Mutating an antibody Fv against a Pseudoteredinibacter isoporae adhesin

The surface covered by this antibody Fv was a patch of short strands and adjoining loops on an adhesin from Pseudoteredinibacter isoporae, mixing hydrophobic side chains, exposed backbone and acidic groups. All structures and binding effects were computed, not measured.

Target sequence: MKTKAILLVLATLLAGQSFATGKRNPGMICAENQFIEQLEFGYITNIQGGPDHGSAVLVHLSNGISVPLNYRFNANDRQGKAIIDALTLAFFSQRKVTLIDHYSNNCDDFDQLILPSP

Starting Fv: VH: QVKLVQSGAEVKKPGASVKVSCKASGYTLTWHYMAWVRQAPGQGLEWIGEINPKKGKTNYAQKFQGRATMTADTSTSTVYMELSSLRSEDTAVYYCARFNQPTLIFNVWGQGTTVTVSS VL: DIQMTQSPSSLSASVGDRVTITCQASQDISNKLNWYQQKPGKAPKLLIYYAEYLQSGVPSRFSGSGSGTDYTFTISSLQPEDIATYYCQQGDDYPVTFGGGTKVEIK

The two are predicted to dock like this:
């Protein structure tokens, strides 16, 4: 399982070494193993972290939180298109998702989507 | 800029109730959970409970079950915590703090509201 | 409830000293351990989450380690602005619980 637990263990093992270059930022988990209740696209009021209001993506989750996709990786970006396709697939197939924020580690938005195995 | 601004200090008599507000700005209230944590003078931090403002679901520490009531008003981006049947032991600074489940990481805090309970 | 035993309750150290604070949980909390700094009259500020990861904007002299039930917070070289009370907090299970705090002073 390549979940946050595996990442945390690996980062812990590497953190004590003085030459551990490329120490990976694990980010902050914004949602873990939640169903998508609603996806919103386009112009979304109150999007944090950027000016990209026409290409925004907002994910509403089963535990009652909502997290927008980071505007640097949204509908008009190549990486964003891949994330949006995976979000849409997860929504219609009712697969659980995990959302992670690496940018400012505060979950004002997310930049990684994980689809855990069934 | 994300911030939480709380209501001003309160002085109450034993047996009364107090209602503290926490106004969120710089983000959408219904996108995150809100917790309440208090700190008695010279003491540590004590979790009171939490609310999901979108769904209204609450979870209280057992010590406060039946005395604490948390509500949200999404139209004003404000969460409230009411504590009833006050005693002198409830004298504390009350904080609101934003987090996301399940991580229970309190990364944004209000400035605190001092509640003094004295006869 | 998960009991969080934090030690020491207070300490005094010189500028430049290495400071170590420990936190022990009454059960395995799977690295769901956060560290906060609280200066007098201020709200707590998150420093470390998931036992070992620095929050954005936190100086690299702060670090955390540990697993299972035993966790450690370290200031590698104490600075005058680090005078504060430090708290650990478990996020593994409800109710959320905090350590008793460690007051750090400059001697």
């Amino acid at each position: 399982m390549k979940t946050k637990a595996i990442l945390l263990v690996l980062a812990t093992l590497l953190a004590g070494q003085s030459f551990a270059t490329g120490k990976r930022n694990p980010g902050m988990i914004c949602a873990e193993n939640q169903f998508i209740e609603q996806l919103e696209f386009g112009y979304i009021t109150n999007i944090q972290g950027g000016p990209d209001h026409g290409s925004a993506v907002l994910v509403h989750l089963s535990n009652g939180i909502s997290v927008p996709l980071n505007y640097r990786f949204n509908a008009n970006d190549r990486q964003g298109k891949a994330i949006i396709d995976a979000l849409t697939l997860a929504f219609f197939s009712q697969r659980k998702v995990t959302l992670i924020d690496h940018y400012s580690n505060n979950c004002d938005d997310f930049d990684q989507l994980i689809l855990p195995s069934p | 800029q994300v911030k939480l601004v709380q209501s001003g200090a309160e002085v109450k008599k034993p047996g009364a109730s107090v209602k503290v507000s926490c106004k969120a700005s710089g983000y959408t209230l219904t996108w995150h959970y809100m917790a309440w944590v208090r700190q008695a003078p010279g003491q540590g931090l004590e979790w009171i409970g939490e609310i999901n403002p979108k769904k209204g679901k609450t979870n209280y520490a057992q010590k406060f079950q039946g005395r604490a009531t948390m509500t949200a008003d999404t139209s004003t981006s404000t969460v409230y915590m009411e504590l009833s049947s006050l005693r002198s032991e409830d004298t504390a600074v009350y904080y609101c703090a934003r987090f996301n489940q399940p991580t229970l990481i309190f990364n944004v805090w209000g400035q605190g509201t001092t509640v003094t309970v004295s006869s | 409830d998960i009991q969080m035993t934090q030690s020491p309750s207070s300490l005094s150290a010189s500028v430049g000293d290495r400071v170590t604070i420990t936190c022990q949980a009454s059960q395995d909390i799977s690295n769901k351990l956060n560290w906060y700094q609280q200066k007098p009259g201020k709200a707590p500020k998150l420093l470390i989450y998931y036992a070992e990861y620095l929050q954005s904007g936190v100086p690299s002299r702060f670090s955390g380690s540990g697993s299972g039930t035993d966790y450690t917070f370290t200031i590698s070289s104490l600075q005058p602005e680090d005078i504060a009370t430090y708290y650990c907090q478990q996020g593994d299970d409800y109710p959320v619980t905090f350590g008793g705090g460690t007051k750090v002073e400059i001697k």

HC and LC mark the binder's heavy and light chains, and unprefixed residues belong to the target. Numbering runs sequentially along each chain. Each variant was built on and compared with the baseline, the best design up to that point.

1. HC W31D/N107H came out far behind in the prediction. HC W31, in CDR-H1, had packed against I47, L58, S66 and P68, while HC N107, in CDR-H3, had hydrogen-bonded to the N106 backbone. The variant could not be placed reliably. Putting a small, charged side chain on a largely hydrophobic patch was a plausible cause, though neither mutation was tested alone.

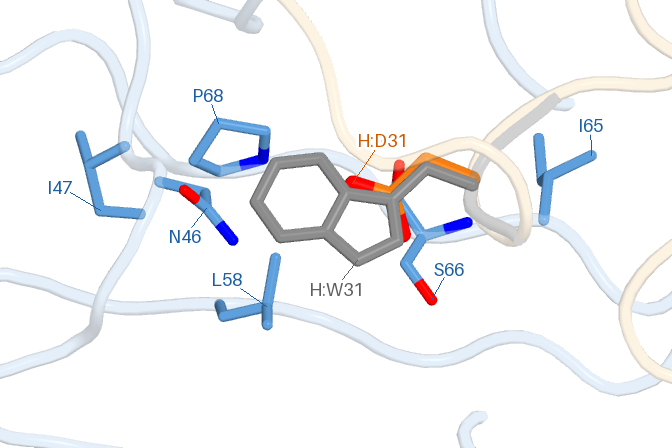
HC W31D laid onto the earlier pose, with the old side chain gray, the new one orange, and target residues including I47, L58, S66 and P68 blue. Dashes in these pictures mark polar contacts in a single prediction; the text counts only contacts that most of the models share.

2. HC K55L/LC Y49H was predicted to bind worse. HC K55, in CDR-H2, had formed a salt bridge with E37, and the framework residue LC Y49 had hydrogen-bonded to N105 and the G27 backbone. Leucine has no charge and histidine has less reach than tyrosine, so either might have mattered, but no trustworthy pose emerged.

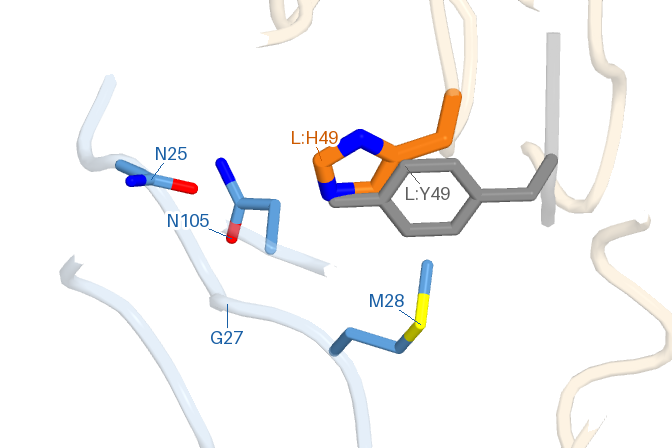
LC Y49H beside N25, G27, M28 and N105.

3. HC K54F/LC N31D was expected to be a much weaker binder. HC K54, in CDR-H2, had lain against G64, whereas LC N31, in CDR-L1, had no persistent contact. A rigid ring might have fitted poorly there, but the uncertain pose left the cause open.

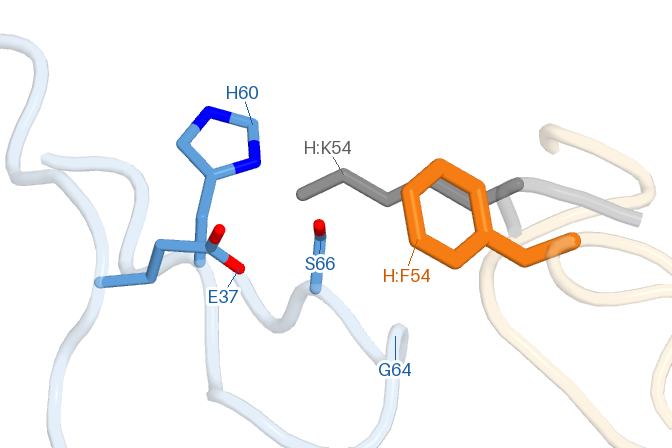
HC K54F near E37, H60, G64 and S66.

4. LC Y50W, in CDR-L2, was predicted to be strongly deleterious. The tyrosine had packed against I29, and with tryptophan the Fv found no reliable placement. The larger ring presumably did not fit these surroundings.

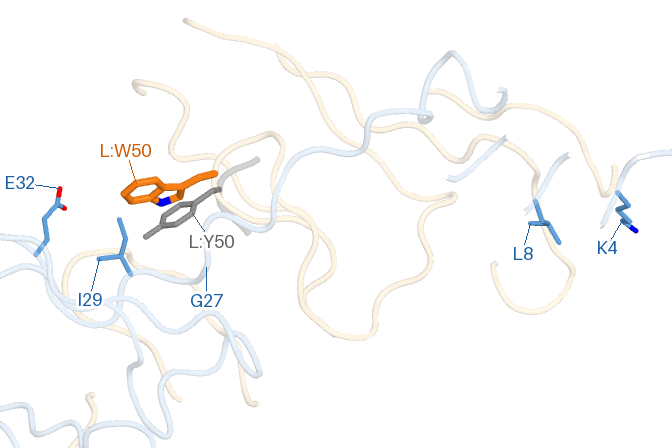
LC Y50W with G27, I29 and E32 nearby.

5. LC Y49I/Y50W came out far ahead in the prediction and became the baseline. LC I49 gave up the tyrosine's hydrogen bonds and packed on N105, while LC W50 lay against P26 and bonded to the G27 backbone. The pose shifted, adding hydrogen bonds from HC N52 and HC N100 to the backbones of N63 and I29, respectively. Only LC Y49I separated this from variant 4, suggesting that a smaller neighbor let the tryptophan settle.

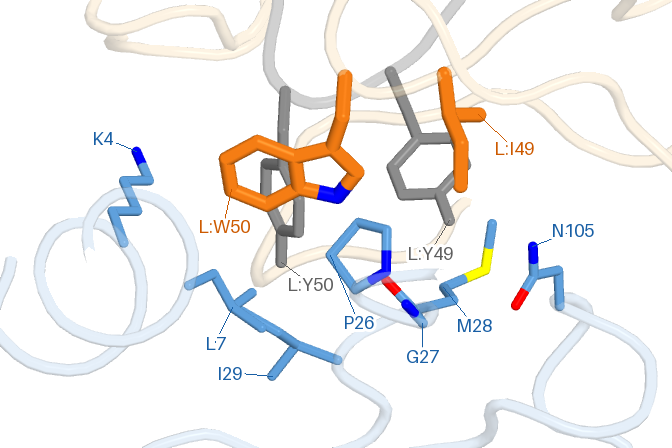
LC Y49I/Y50W around P26, G27, M28, I29 and N105.

6. LC K32G/W50Y was predicted to bind far more weakly. The restored tyrosine touched L7 and P26 but lacked the bond to G27. Despite new contacts with C30 and C107, the HC W31 backbone bond to S66 and the HC K55 salt bridge disappeared. LC position 32, in CDR-L1, made no lasting contact either way, although glycine could have loosened its loop.

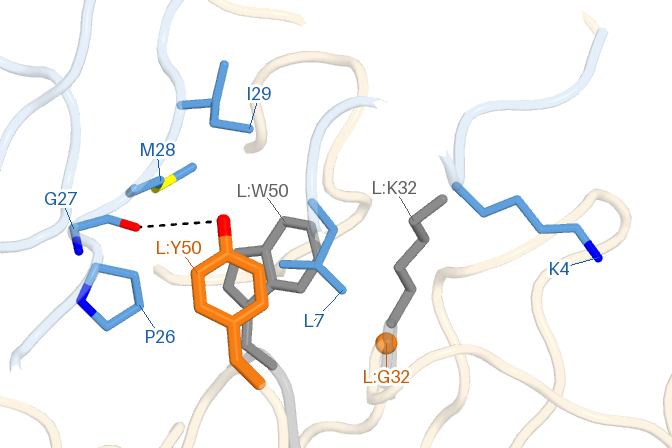
LC K32G/W50Y, with target residues including L7, P26 and G27.

7. HC K55S alone left the Fv far behind in the prediction. The lysine had paired with E37 and rested on G64, and the serine variant had no dependable pose. Serine is short and uncharged, so the lysine's reach and charge probably both helped.

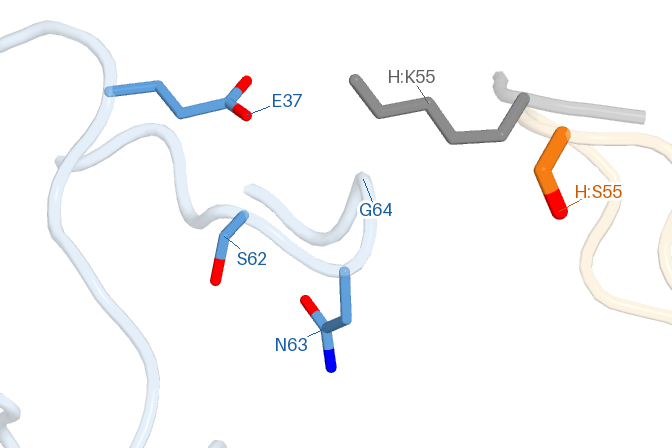
HC K55S near E37, S62, N63 and G64.

8. HC T28N, in CDR-H1, was predicted to be neutral and was not kept. Threonine had grazed Q48, and asparagine merely brushed I47. Backbone bonds to N63 and G27 vanished elsewhere without evident cost. This position appeared to be peripheral.

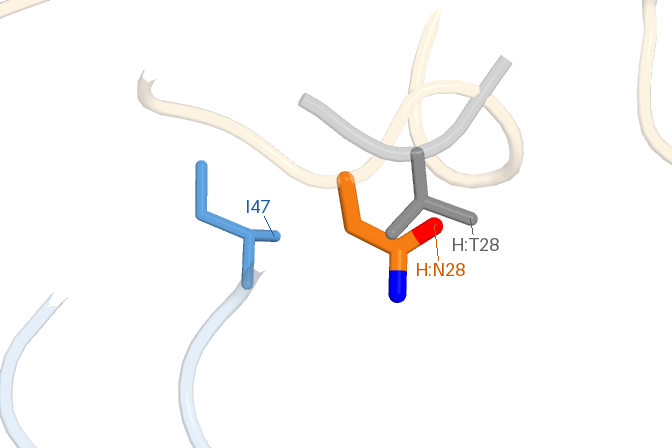
HC T28N beside I47.

9. HC N107L was predicted to bind more tightly and was carried forward. Leucine traded the hydrogen bond to the N106 backbone for packing against M28 and N106. Nonpolar contact apparently served better here, even though LC W50 lost its bond to G27.

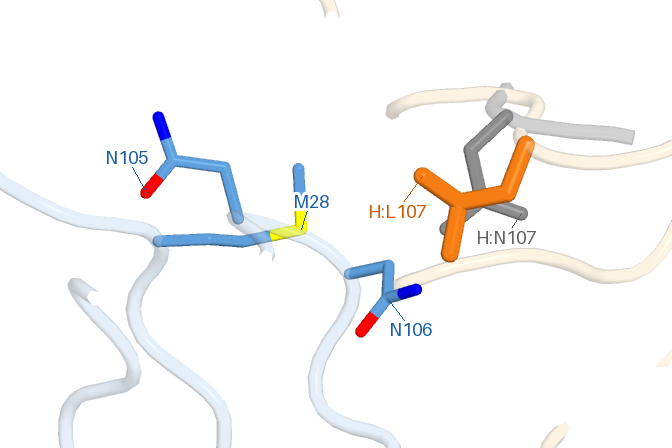
HC N107L next to M28, N105 and N106.

10. HC Y27N/P102R was expected to be a far weaker binder. HC Y27, in CDR-H1, had no stable contact by then, and asparagine only skimmed T45. In CDR-H3, arginine kept the proline's contact with I29 and gained a salt bridge to E32, but HC T103 and LC W50 both left I29. Losing the rigid proline or the aromatic tyrosine may have disturbed the loops.

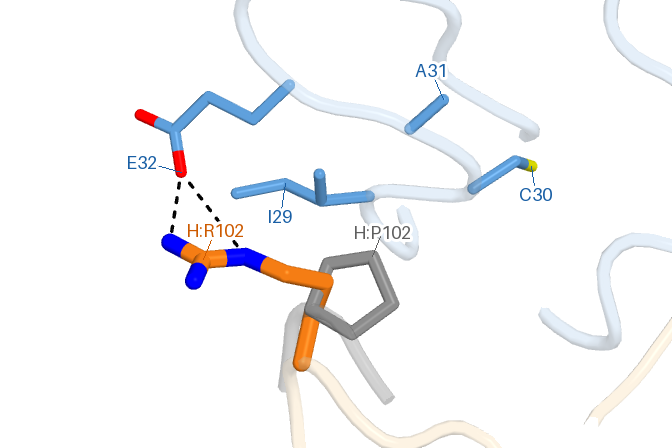
HC P102R alongside I29, C30, A31 and E32.

11. LC I49Y/Q55M was predicted to bind better and became the new baseline. Isoleucine had packed on M28 and N105, while the returning tyrosine packed on P26 and M28 and regained its bonds to G27 and N105. LC position 55, in CDR-L2, hardly reached N105 before or after. HC Y33 also bonded to the N63 backbone, and HC K54 to H60, although HC L107 left M28. The mutations could not be credited separately. The LC Y49/W50 pair, unfavorable in variant 4, was now accommodated alongside HC L107 and LC M55, so a simple clash could not be the whole explanation.

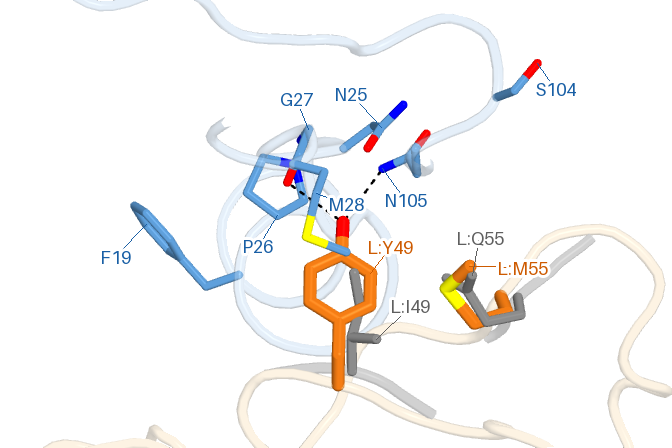
LC I49Y/Q55M, with target residues including P26, G27, M28 and N105.

12. HC L107M/LC Y49N came out about level in the prediction, and the baseline stayed. Methionine kept the contact with N106 and reached M28, while asparagine lost the tyrosine's hydrogen bonds and only grazed M28. Either gains and losses canceled, or those bonds mattered less than they appeared to.

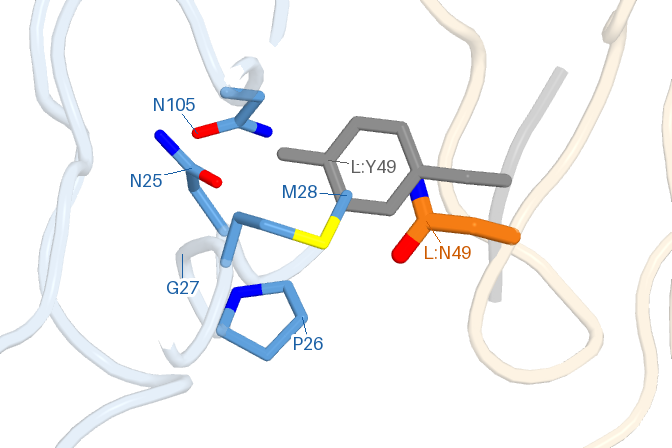
LC Y49N near P26, G27, M28 and N105.

13. HC K55H/N100D was predicted to be deleterious. Histidine stayed against G64 but lost the E37 salt bridge. In CDR-H3, aspartate still packed on M28 but lost the bond to the I29 backbone, possibly because it lacks asparagine's donor group. Either loss could have contributed, and the first agreed with variant 7.

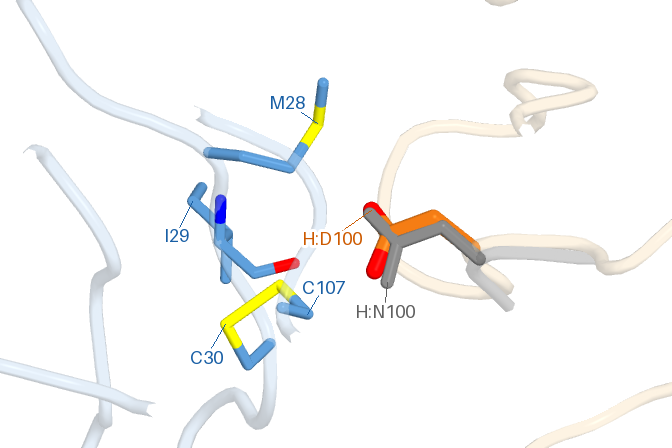
HC N100D among M28, I29, C30 and C107.

14. HC K54N/LC Y53I made little difference to predicted binding and was not adopted. Asparagine exchanged the lysine's hydrogen bond to H60 for one to the G64 backbone. In CDR-L2, isoleucine packed on P26 as tyrosine had. Both replacements seemed able to do a similar job.

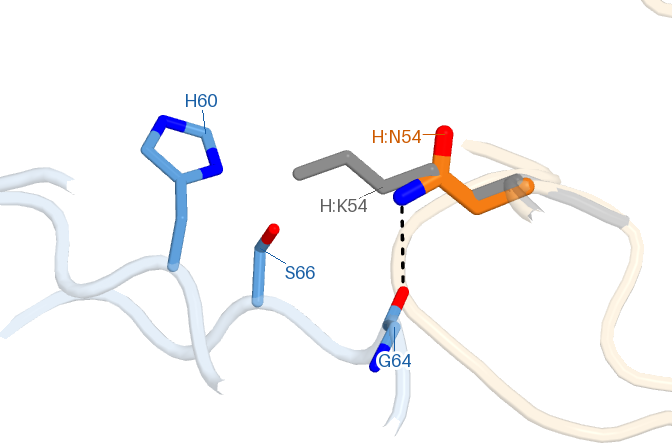
HC K54N beside H60, G64 and S66.

The best design overall was variant 11, which differed from the start by HC N107L and LC Y50W/Q55M. It was predicted to bind far better than the starting Fv, with a confidently modelled interface.

Final Fv: VH: QVKLVQSGAEVKKPGASVKVSCKASGYTLTWHYMAWVRQAPGQGLEWIGEINPKKGKTNYAQKFQGRATMTADTSTSTVYMELSSLRSEDTAVYYCARFNQPTLIFLVWGQGTTVTVSS VL: DIQMTQSPSSLSASVGDRVTITCQASQDISNKLNWYQQKPGKAPKLLIYWAEYLMSGVPSRFSGSGSGTDYTFTISSLQPEDIATYYCQQGDDYPVTFGGGTKVEIK

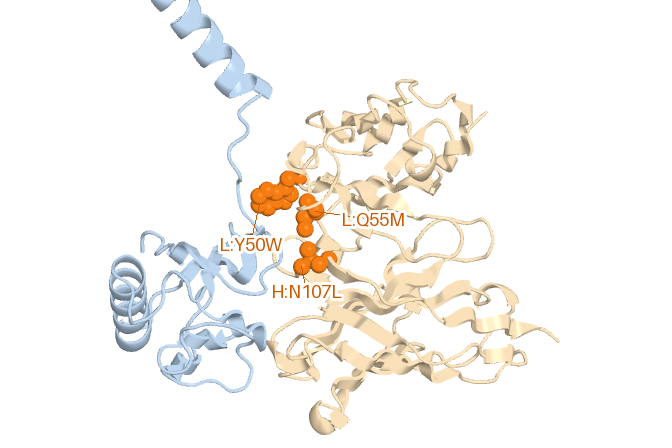
The final complex, with the target pale blue, the binder pale orange, and side chains that differ from the start as orange spheres.

For this target, the predictions favored a long, positive side chain at HC 55 facing E37, and a nonpolar one at HC 107 near N106 and M28. They favored tryptophan at LC 50 over P26 and I29, but only with suitable changes elsewhere, while LC 49 accepted tyrosine, isoleucine or asparagine depending on context. The best model also retained HC W31 against L58, S66 and P68, HC P102 against I29, the HC R98 salt bridge to D108, and bonds to the target backbone from HC Y33, HC N52 and HC N100. HC 28, HC 54 and LC 53 tolerated some change. The predictions argued most clearly against removing the charge at HC 55 or introducing LC W50 on its own. On evidence from paired mutations only, they also disfavored aspartate at HC 31 or HC 100, phenylalanine at HC 54, and arginine at HC 102 despite its added salt bridge.